The target is a putative beta-lactamase from Xenorhabdus bovienii, or possibly one domain of it. Its site is mostly helical, with a positively charged patch beside a stretch of aromatic side chains.

Target sequence: MPQDYQKAMEWYLKASKQGLSTAQNNIGILYRKGRGVPQNYQKAMEWYLKAAKVGNAVGMFNVGYLYQTGLGVEKDEQKALEWYQKAAEADKNFTEAAFAVKKLTKKLNREKASGASKNAGK

Starting design, an 88-residue minibinder: DRRERRERRLIRYLRRALAVLIRALRRARRSGSAVTFSFGGRTYNLSPNRIEDAIARILQDPGLSSRVRVALLQFVEKLGLNYGEFFF

Structure prediction before any mutation:
Amino acid sequence: MPQDYQKAMEWYLKASKQGLSTAQNNIGILYRKGRGVPQNYQKAMEWYLKAAKVGNAVGMFNVGYLYQTGLGVEKDEQKALEWYQKAAEADKNFTEAAFAVKKLTKKLNREKASGASKNAGK
Amino acid sequence: DRRERRERRLIRYLRRALAVLIRALRRARRSGSAVTFSFGGRTYNLSPNRIEDAIARILQDPGLSSRVRVALLQFVEKLGLNYGEFFF
């Protein structure tokens, strides 16, 4: 079962050639976790973007996650929020994306308010 | 009511499972190897990857309502983790 990550990659690559965005997202996960292939966050981003470009909400979420954490790309929480918002819009039942949007929006608003307060004190 | 009480009990149970798994995951990551832990009267010996998969299966169980799922996501973040790291 867990020893078949290389076989899973073979099947996902075949499905990806047929246009299946779920397979593209799953290839990205294998690269993010280093399962069956050496871990590579930049390749994970490439595969997530392939899924996202055809409307896959999970792929959009995973792009946002990489921006939020700075894995394979420079950390950018505003870009992460934008991608999480795209994911939530693409799938209205995507609880994890909606939660990420809520949490990150609140965090960024607090940081703006805190920065404005500090500057006003000068 | 009865559905809400059932969901509260489920949330408590799943949060307990997540807490055990997350503690085990931290031990496994520190050692780089499988670790032994117990839950529900059973003993497990799992690698970091297997523990991550167990956490992911709980968080992404399609049988959970949105309310239960949000409660679990909040709990994982309270324990200091980004739940996105477990997402499939």

The target's charged patch comprises R32, K33 and R35, and its aromatics include F61, Y65, F94 and F99, with E96 among them. The binder meets these with its second and third helices and its C-terminal tail.

All structures and outcomes here are predictions, with no affinity measurements behind them. Each trial changes the binder and is compared with the reference, the leading design at that point, initially the starting one.

What does L73→T + E77→G + Y83→Q + F87→R do?

Result: Computed binding goes down sharply, and the binder cannot be placed reliably. Originally, the first three residues lie against target F99, while binder F87 nestles among target V58, F61 and F94. Stripping away so much nonpolar contact probably hurts, though no single change can be blamed.

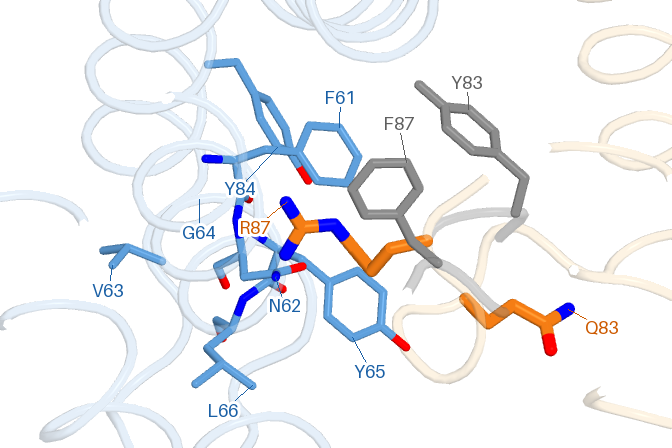
F87→R and Y83→Q on the reference pose near target F61, N62 and Y65, with old side chains gray, new ones orange and target residues blue. These views use one predicted model apiece and draw its polar contacts as dashes; the text goes by what most predictions agree on, which may be fewer bonds.

How does R50→G + R69→L + Q74→F + Y83→R fare?

Result: It is far inferior by the score, with no dependable pose. Leucine cannot keep binder R69's salt bridge to target E96, and arginine puts a charge where binder Y83 meets target F61 and F99. Either could contribute.

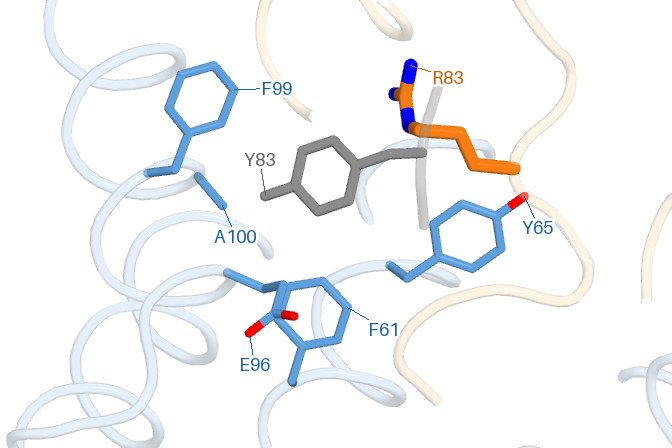
Y83→R on the reference pose, with target F61, E96 and F99.

What about S66→Y + Y83→N + G84→F + E85→V?

Result: Computed binding falls a long way, leaving the placement uncertain. Binder S66 and G84 only graze the target in the reference, so rings there may crowd the interface. The tail also gives up its aromatic at 83 and its acid at 85.

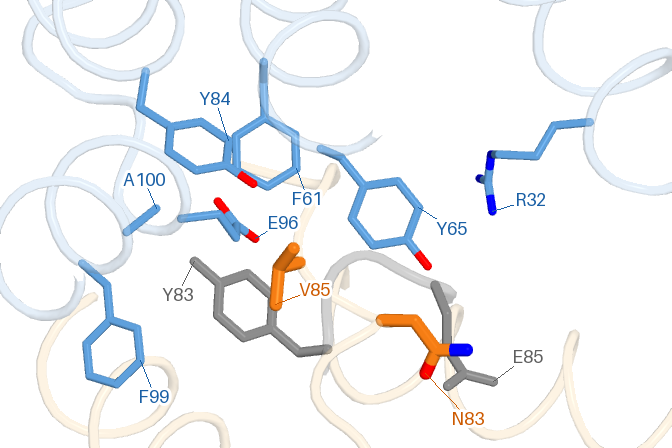
Y83→N and E85→V on the reference pose, near target R32, F61 and Y65.

What happens with E52→Q?

Result: Computed binding goes down. On the binder's second helix, E52 forms salt bridges with target K33 and R35, whereas glutamine holds no lasting contact. Hydrogen bonds from the tail to target Q68 and K33 also disappear. The two side chains have similar shapes, so charge seems to be what counts.

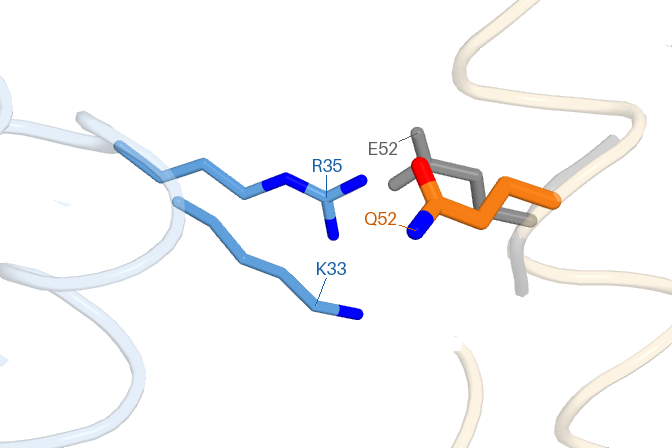
E52→Q beside target K33 and R35.

Where does N49→S + L59→H + Q74→V + E85→W lead?

Result: The variant is much inferior by the score, and its pose is unresolved. In the reference, binder N49 rests against target R35, Q74 against target F99 and E85 against target Y65. Shortening the first two or enlarging the third could spoil the fit.

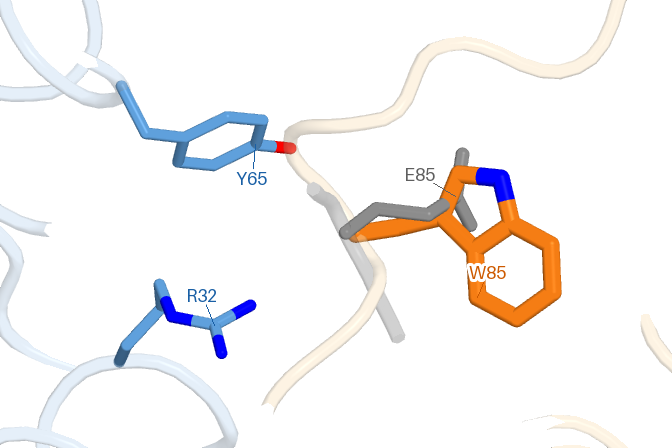
E85→W on the reference pose, with target R32 and Y65.

What does E85→R do?

Result: Computed binding drops steeply, and no trustworthy pose emerges. Binder E85 makes backbone hydrogen bonds with target R32 and K33. Arginine brings a positive charge close to these positive neighbors, making repulsion a likely explanation.

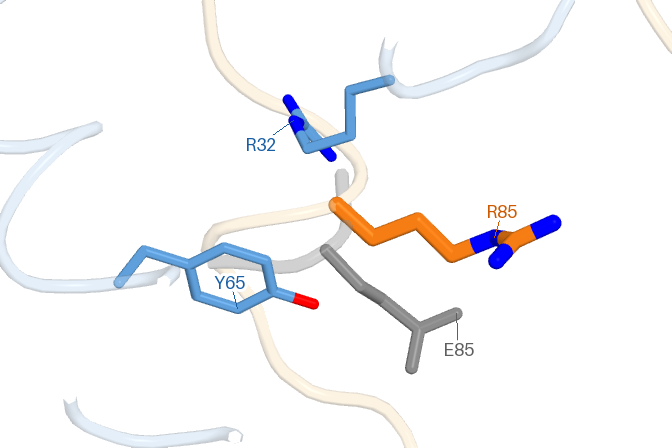
E85→R near target R32 and Y65.

And D53→G?

Result: This one is inferior by the score. Binder D53 forms a salt bridge with target R35, which glycine cannot do, and binder N49 loses its backbone hydrogen bond to the same arginine. Glycine may also loosen the second helix.

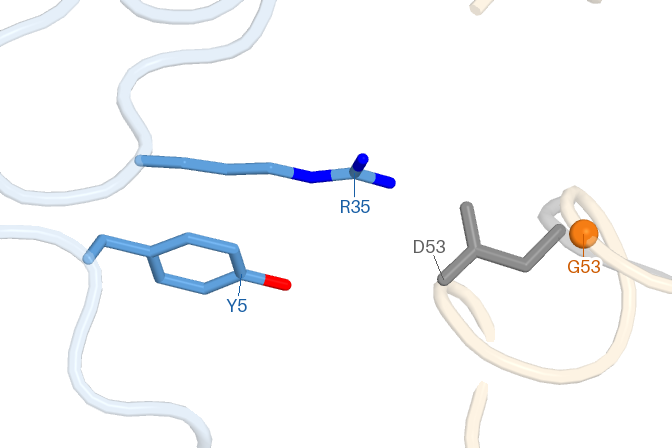
D53→G with target Y5 and R35.

How does E52→R compare?

Result: Computed binding goes down heavily, with no reliable placement. A positive side chain replaces the acid that pairs with target K33 and R35. Reversing this charge costs more than neutralizing it, as expected if attraction turns into repulsion.

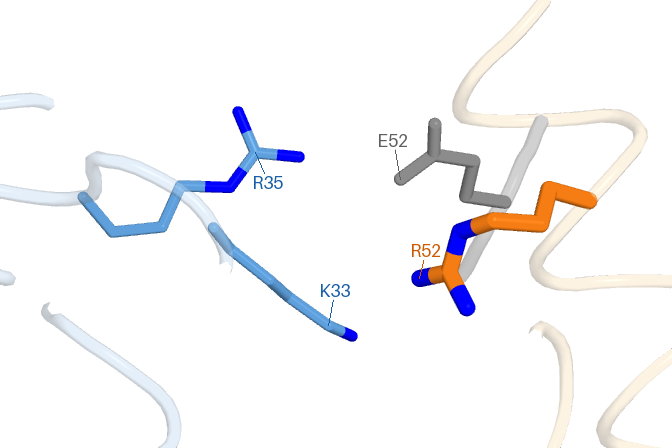
E52→R beside target K33 and R35.

What comes of E52→Q + R69→Q + V70→R + Y83→R?

Result: By the score it is far inferior, and the model cannot settle on a pose. E52→Q is already unfavorable alone. The other changes remove the charge paired with target E96 and put arginines at two positions touching target F99, which may compound the loss.

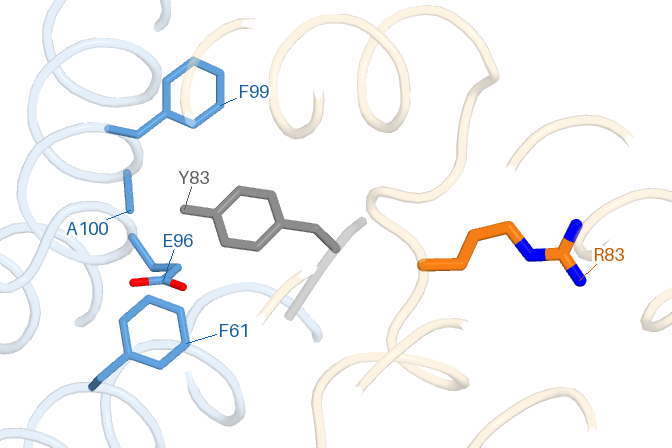
Y83→R on the reference pose, among target F61, E96, F99 and A100.

What about R69→K + V70→R + L73→A + F88→E?

Result: Computed binding falls sharply, and the pose becomes doubtful. Lysine keeps the charge at 69, but alanine lacks binder L73's reach toward target E96 and F99. Binder V70 and F88, which touch target F99 and I29 respectively, both become charged. The effects cannot be separated.

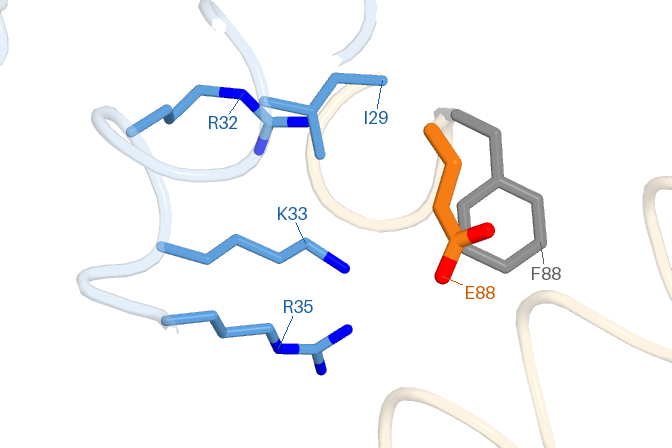
F88→E near target I29, R32, K33 and R35.

What does Q60→M do?

Result: Computed binding goes down. Glutamine and methionine at this second-helix position both just brush target E96, so the contacts do not explain the decline.

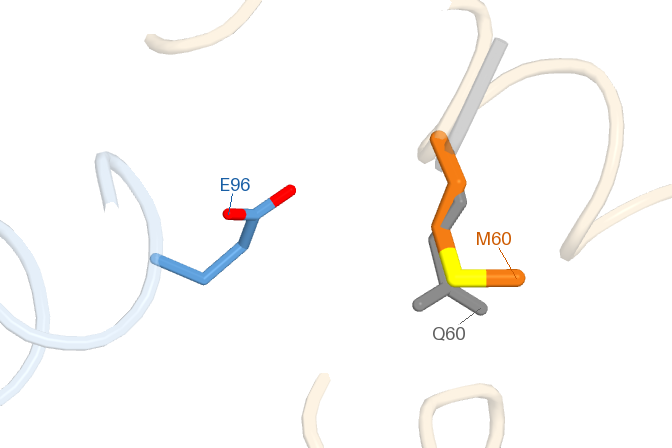
Q60→M with target E96.

How does F88→Q fare?

Result: Computed binding goes up, and this variant becomes the reference. The binder's last residue gives up resting against target I29 and instead lightly touches target I29, K33 and R35. A neutral polar side chain may suit this charged edge better than a ring, although no new hydrogen bond appears.

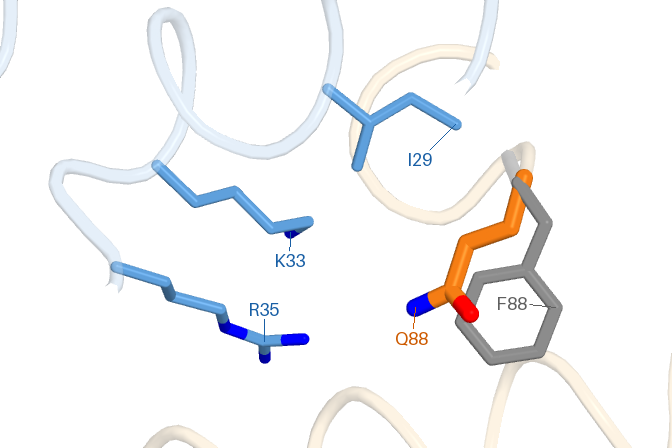
F88→Q among target I29, K33 and R35.

What happens with R50→F + R69→Y + L73→F + F87→L?

Result: The design is far inferior by the score and has no convincing pose. Tyrosine cannot preserve the salt bridge to target E96, phenylalanine adds bulk beside target F99, and leucine removes the ring lying against target V58, F61 and F94. Any of these might be responsible.

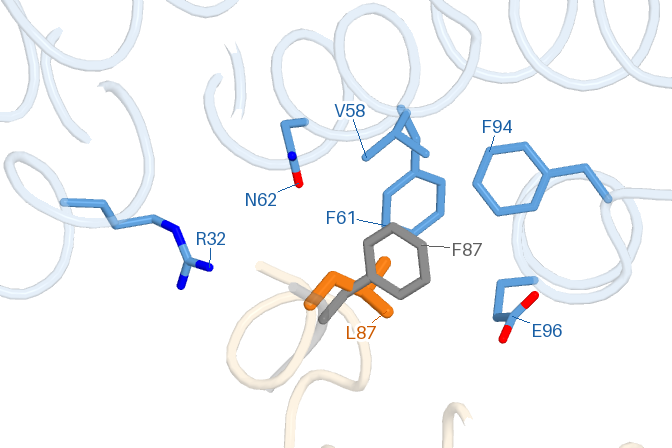
F87→L on the reference pose, near target V58, F61 and F94.

Where does A34→P + N49→D + V70→E + Y83→F lead?

Result: It is superior by the score, and all four changes join Q88 in the new reference. Binder D49 keeps asparagine's contacts with target R35 and adds a salt bridge. Binder E70 still touches target F99 and now pairs with target K102.

Binder F83 stays against target F61, E96 and F99, although tyrosine's hydrogen bonds to the target backbone are gone, and binder R69 gains close contact with target E96. Loop position 34 makes no persistent contact before or after. Better charge matching is a plausible explanation, but the gain belongs to the group.

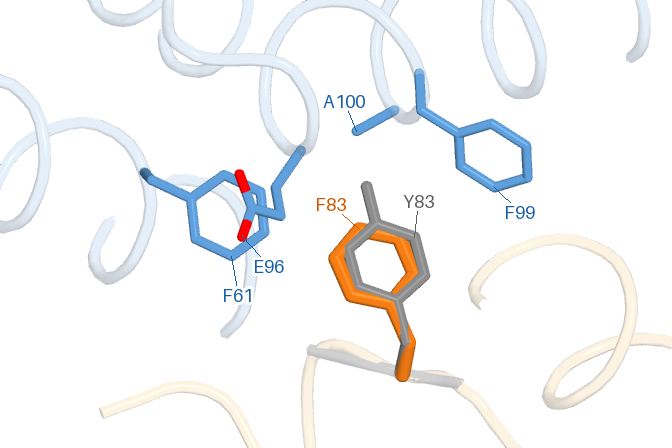
Y83→F with target F61, E96, F99 and A100.

What does L73→Y do?

Result: Computed binding goes down. Tyrosine keeps leucine's contacts with target E96 and F99, reaches target T95 and hydrogen-bonds to E96. However, binder R69 sits less snugly against E96, and binder E85 loses its backbone hydrogen bond to target K33. The larger ring may nudge the third helix and tail out of position.

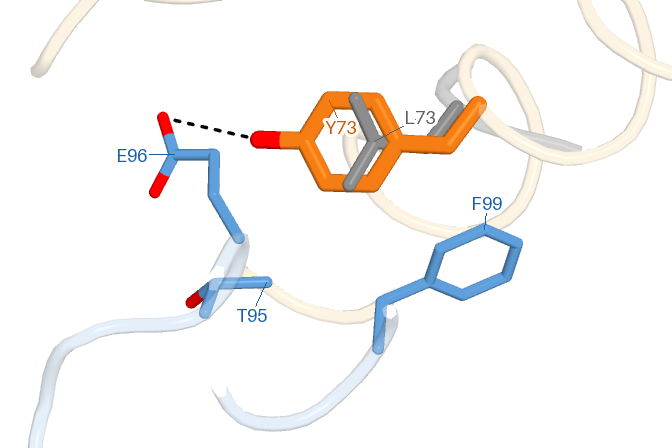
L73→Y beside target T95, E96 and F99.

How does D49→E + L59→N + E70→D + F87→M compare?

Result: Computed binding drops a long way, with no credible placement. Both acids keep their charge but change length, which could disturb their salt bridges to target R35 and K102. Methionine also replaces a flat ring with a flexible chain beside target F61 and F94. The cause remains open.

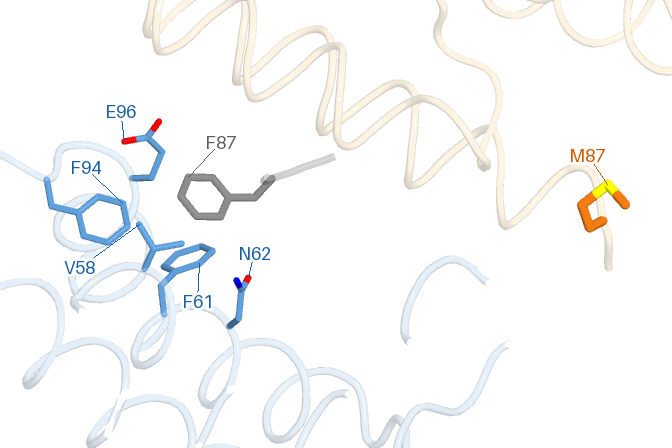
F87→M on the reference pose, near target V58, F61 and F94.

What about R50→E + E70→L + E85→S + F87→Y?

Result: The variant is much inferior by the score. Position 50 loses faint contacts with target D4 and Y5, and binder L70 touches target F99 without the salt bridge to K102. Binder S85 keeps the backbone hydrogen bond to target R32 and meets Y65, but loses the bond to K33. Binder Y87 retains phenylalanine's partners, so much of the interface survives and the contacts only partly explain so large a drop.

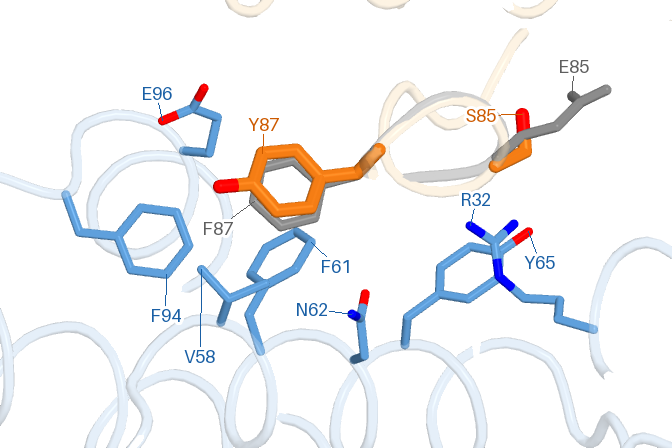
F87→Y and E85→S among target R32, F61, Y65 and F94.

What happens with E70→V?

Result: Computed binding stays about level, and the reference keeps E70. Restoring valine removes the salt bridge to target K102 but preserves contact with target F99. That bridge appears dispensable, suggesting that the earlier four-change gain comes mainly from the other three changes.

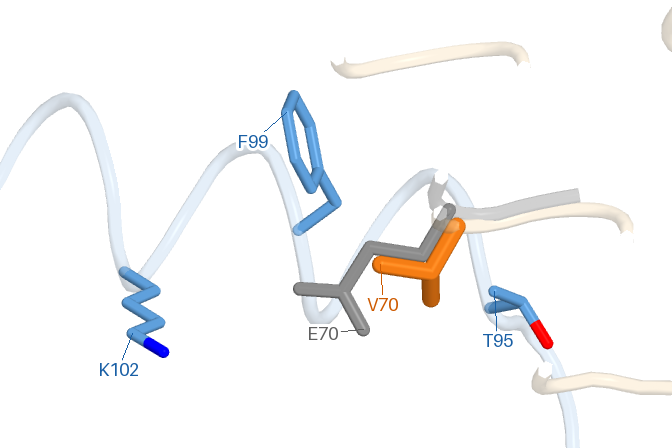
E70→V with target T95, F99 and K102.

And F83→P?

Result: Computed binding goes down. Phenylalanine spans target F61, E96 and F99, whereas proline only skims F99. Binder E77 gains contact with target K103, but binder R69 loosens against E96. Proline probably leaves this space underfilled, and it may also constrain the tail.

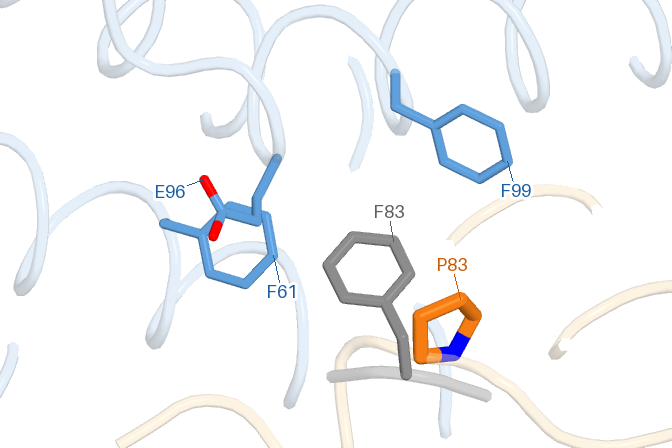
F83→P near target F61, E96 and F99.

The best design overall carries A34→P + N49→D + V70→E + Y83→F + F88→Q. It is far superior to the start by the score, and its interface is predicted with confidence.

Final design: DRRERRERRLIRYLRRALAVLIRALRRARRSGSPVTFSFGGRTYNLSPDRIEDAIARILQDPGLSSRVREALLQFVEKLGLNFGEFFQ

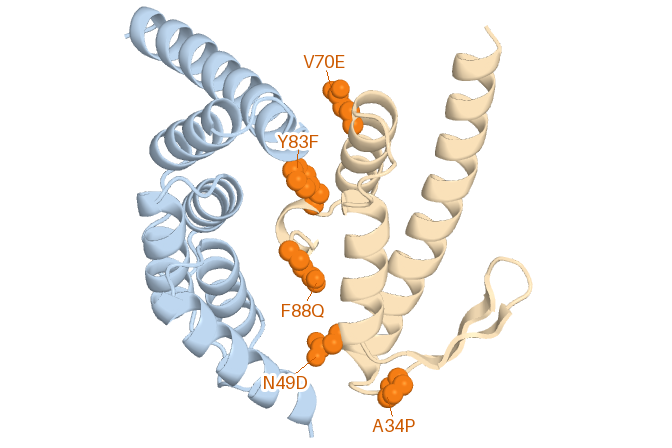
The final complex, with the target pale blue, the binder pale orange and side chains that differ from the start as orange spheres.

Against this target, the predictions favor acids facing the positive patch. Binder E52 and D53 have the clearest support, D49 joins them at target R35, and E85 suits the tail beside target R32 and K33. Arginine at 52 or 85 is best avoided, as is removing the acid at 52 or 53.

On the aromatic stretch, the favored design has phenylalanine at binder positions 83 and 87, leucine at 73, and R69 paired with target E96. The roles of F87 and R69 are less certain, since neither is changed alone. Proline at 83, tyrosine at 73 and methionine at 60 all lower computed binding. At the margins, position 70 accepts valine or glutamate against target F99, and the predictions prefer polar glutamine to phenylalanine at 88.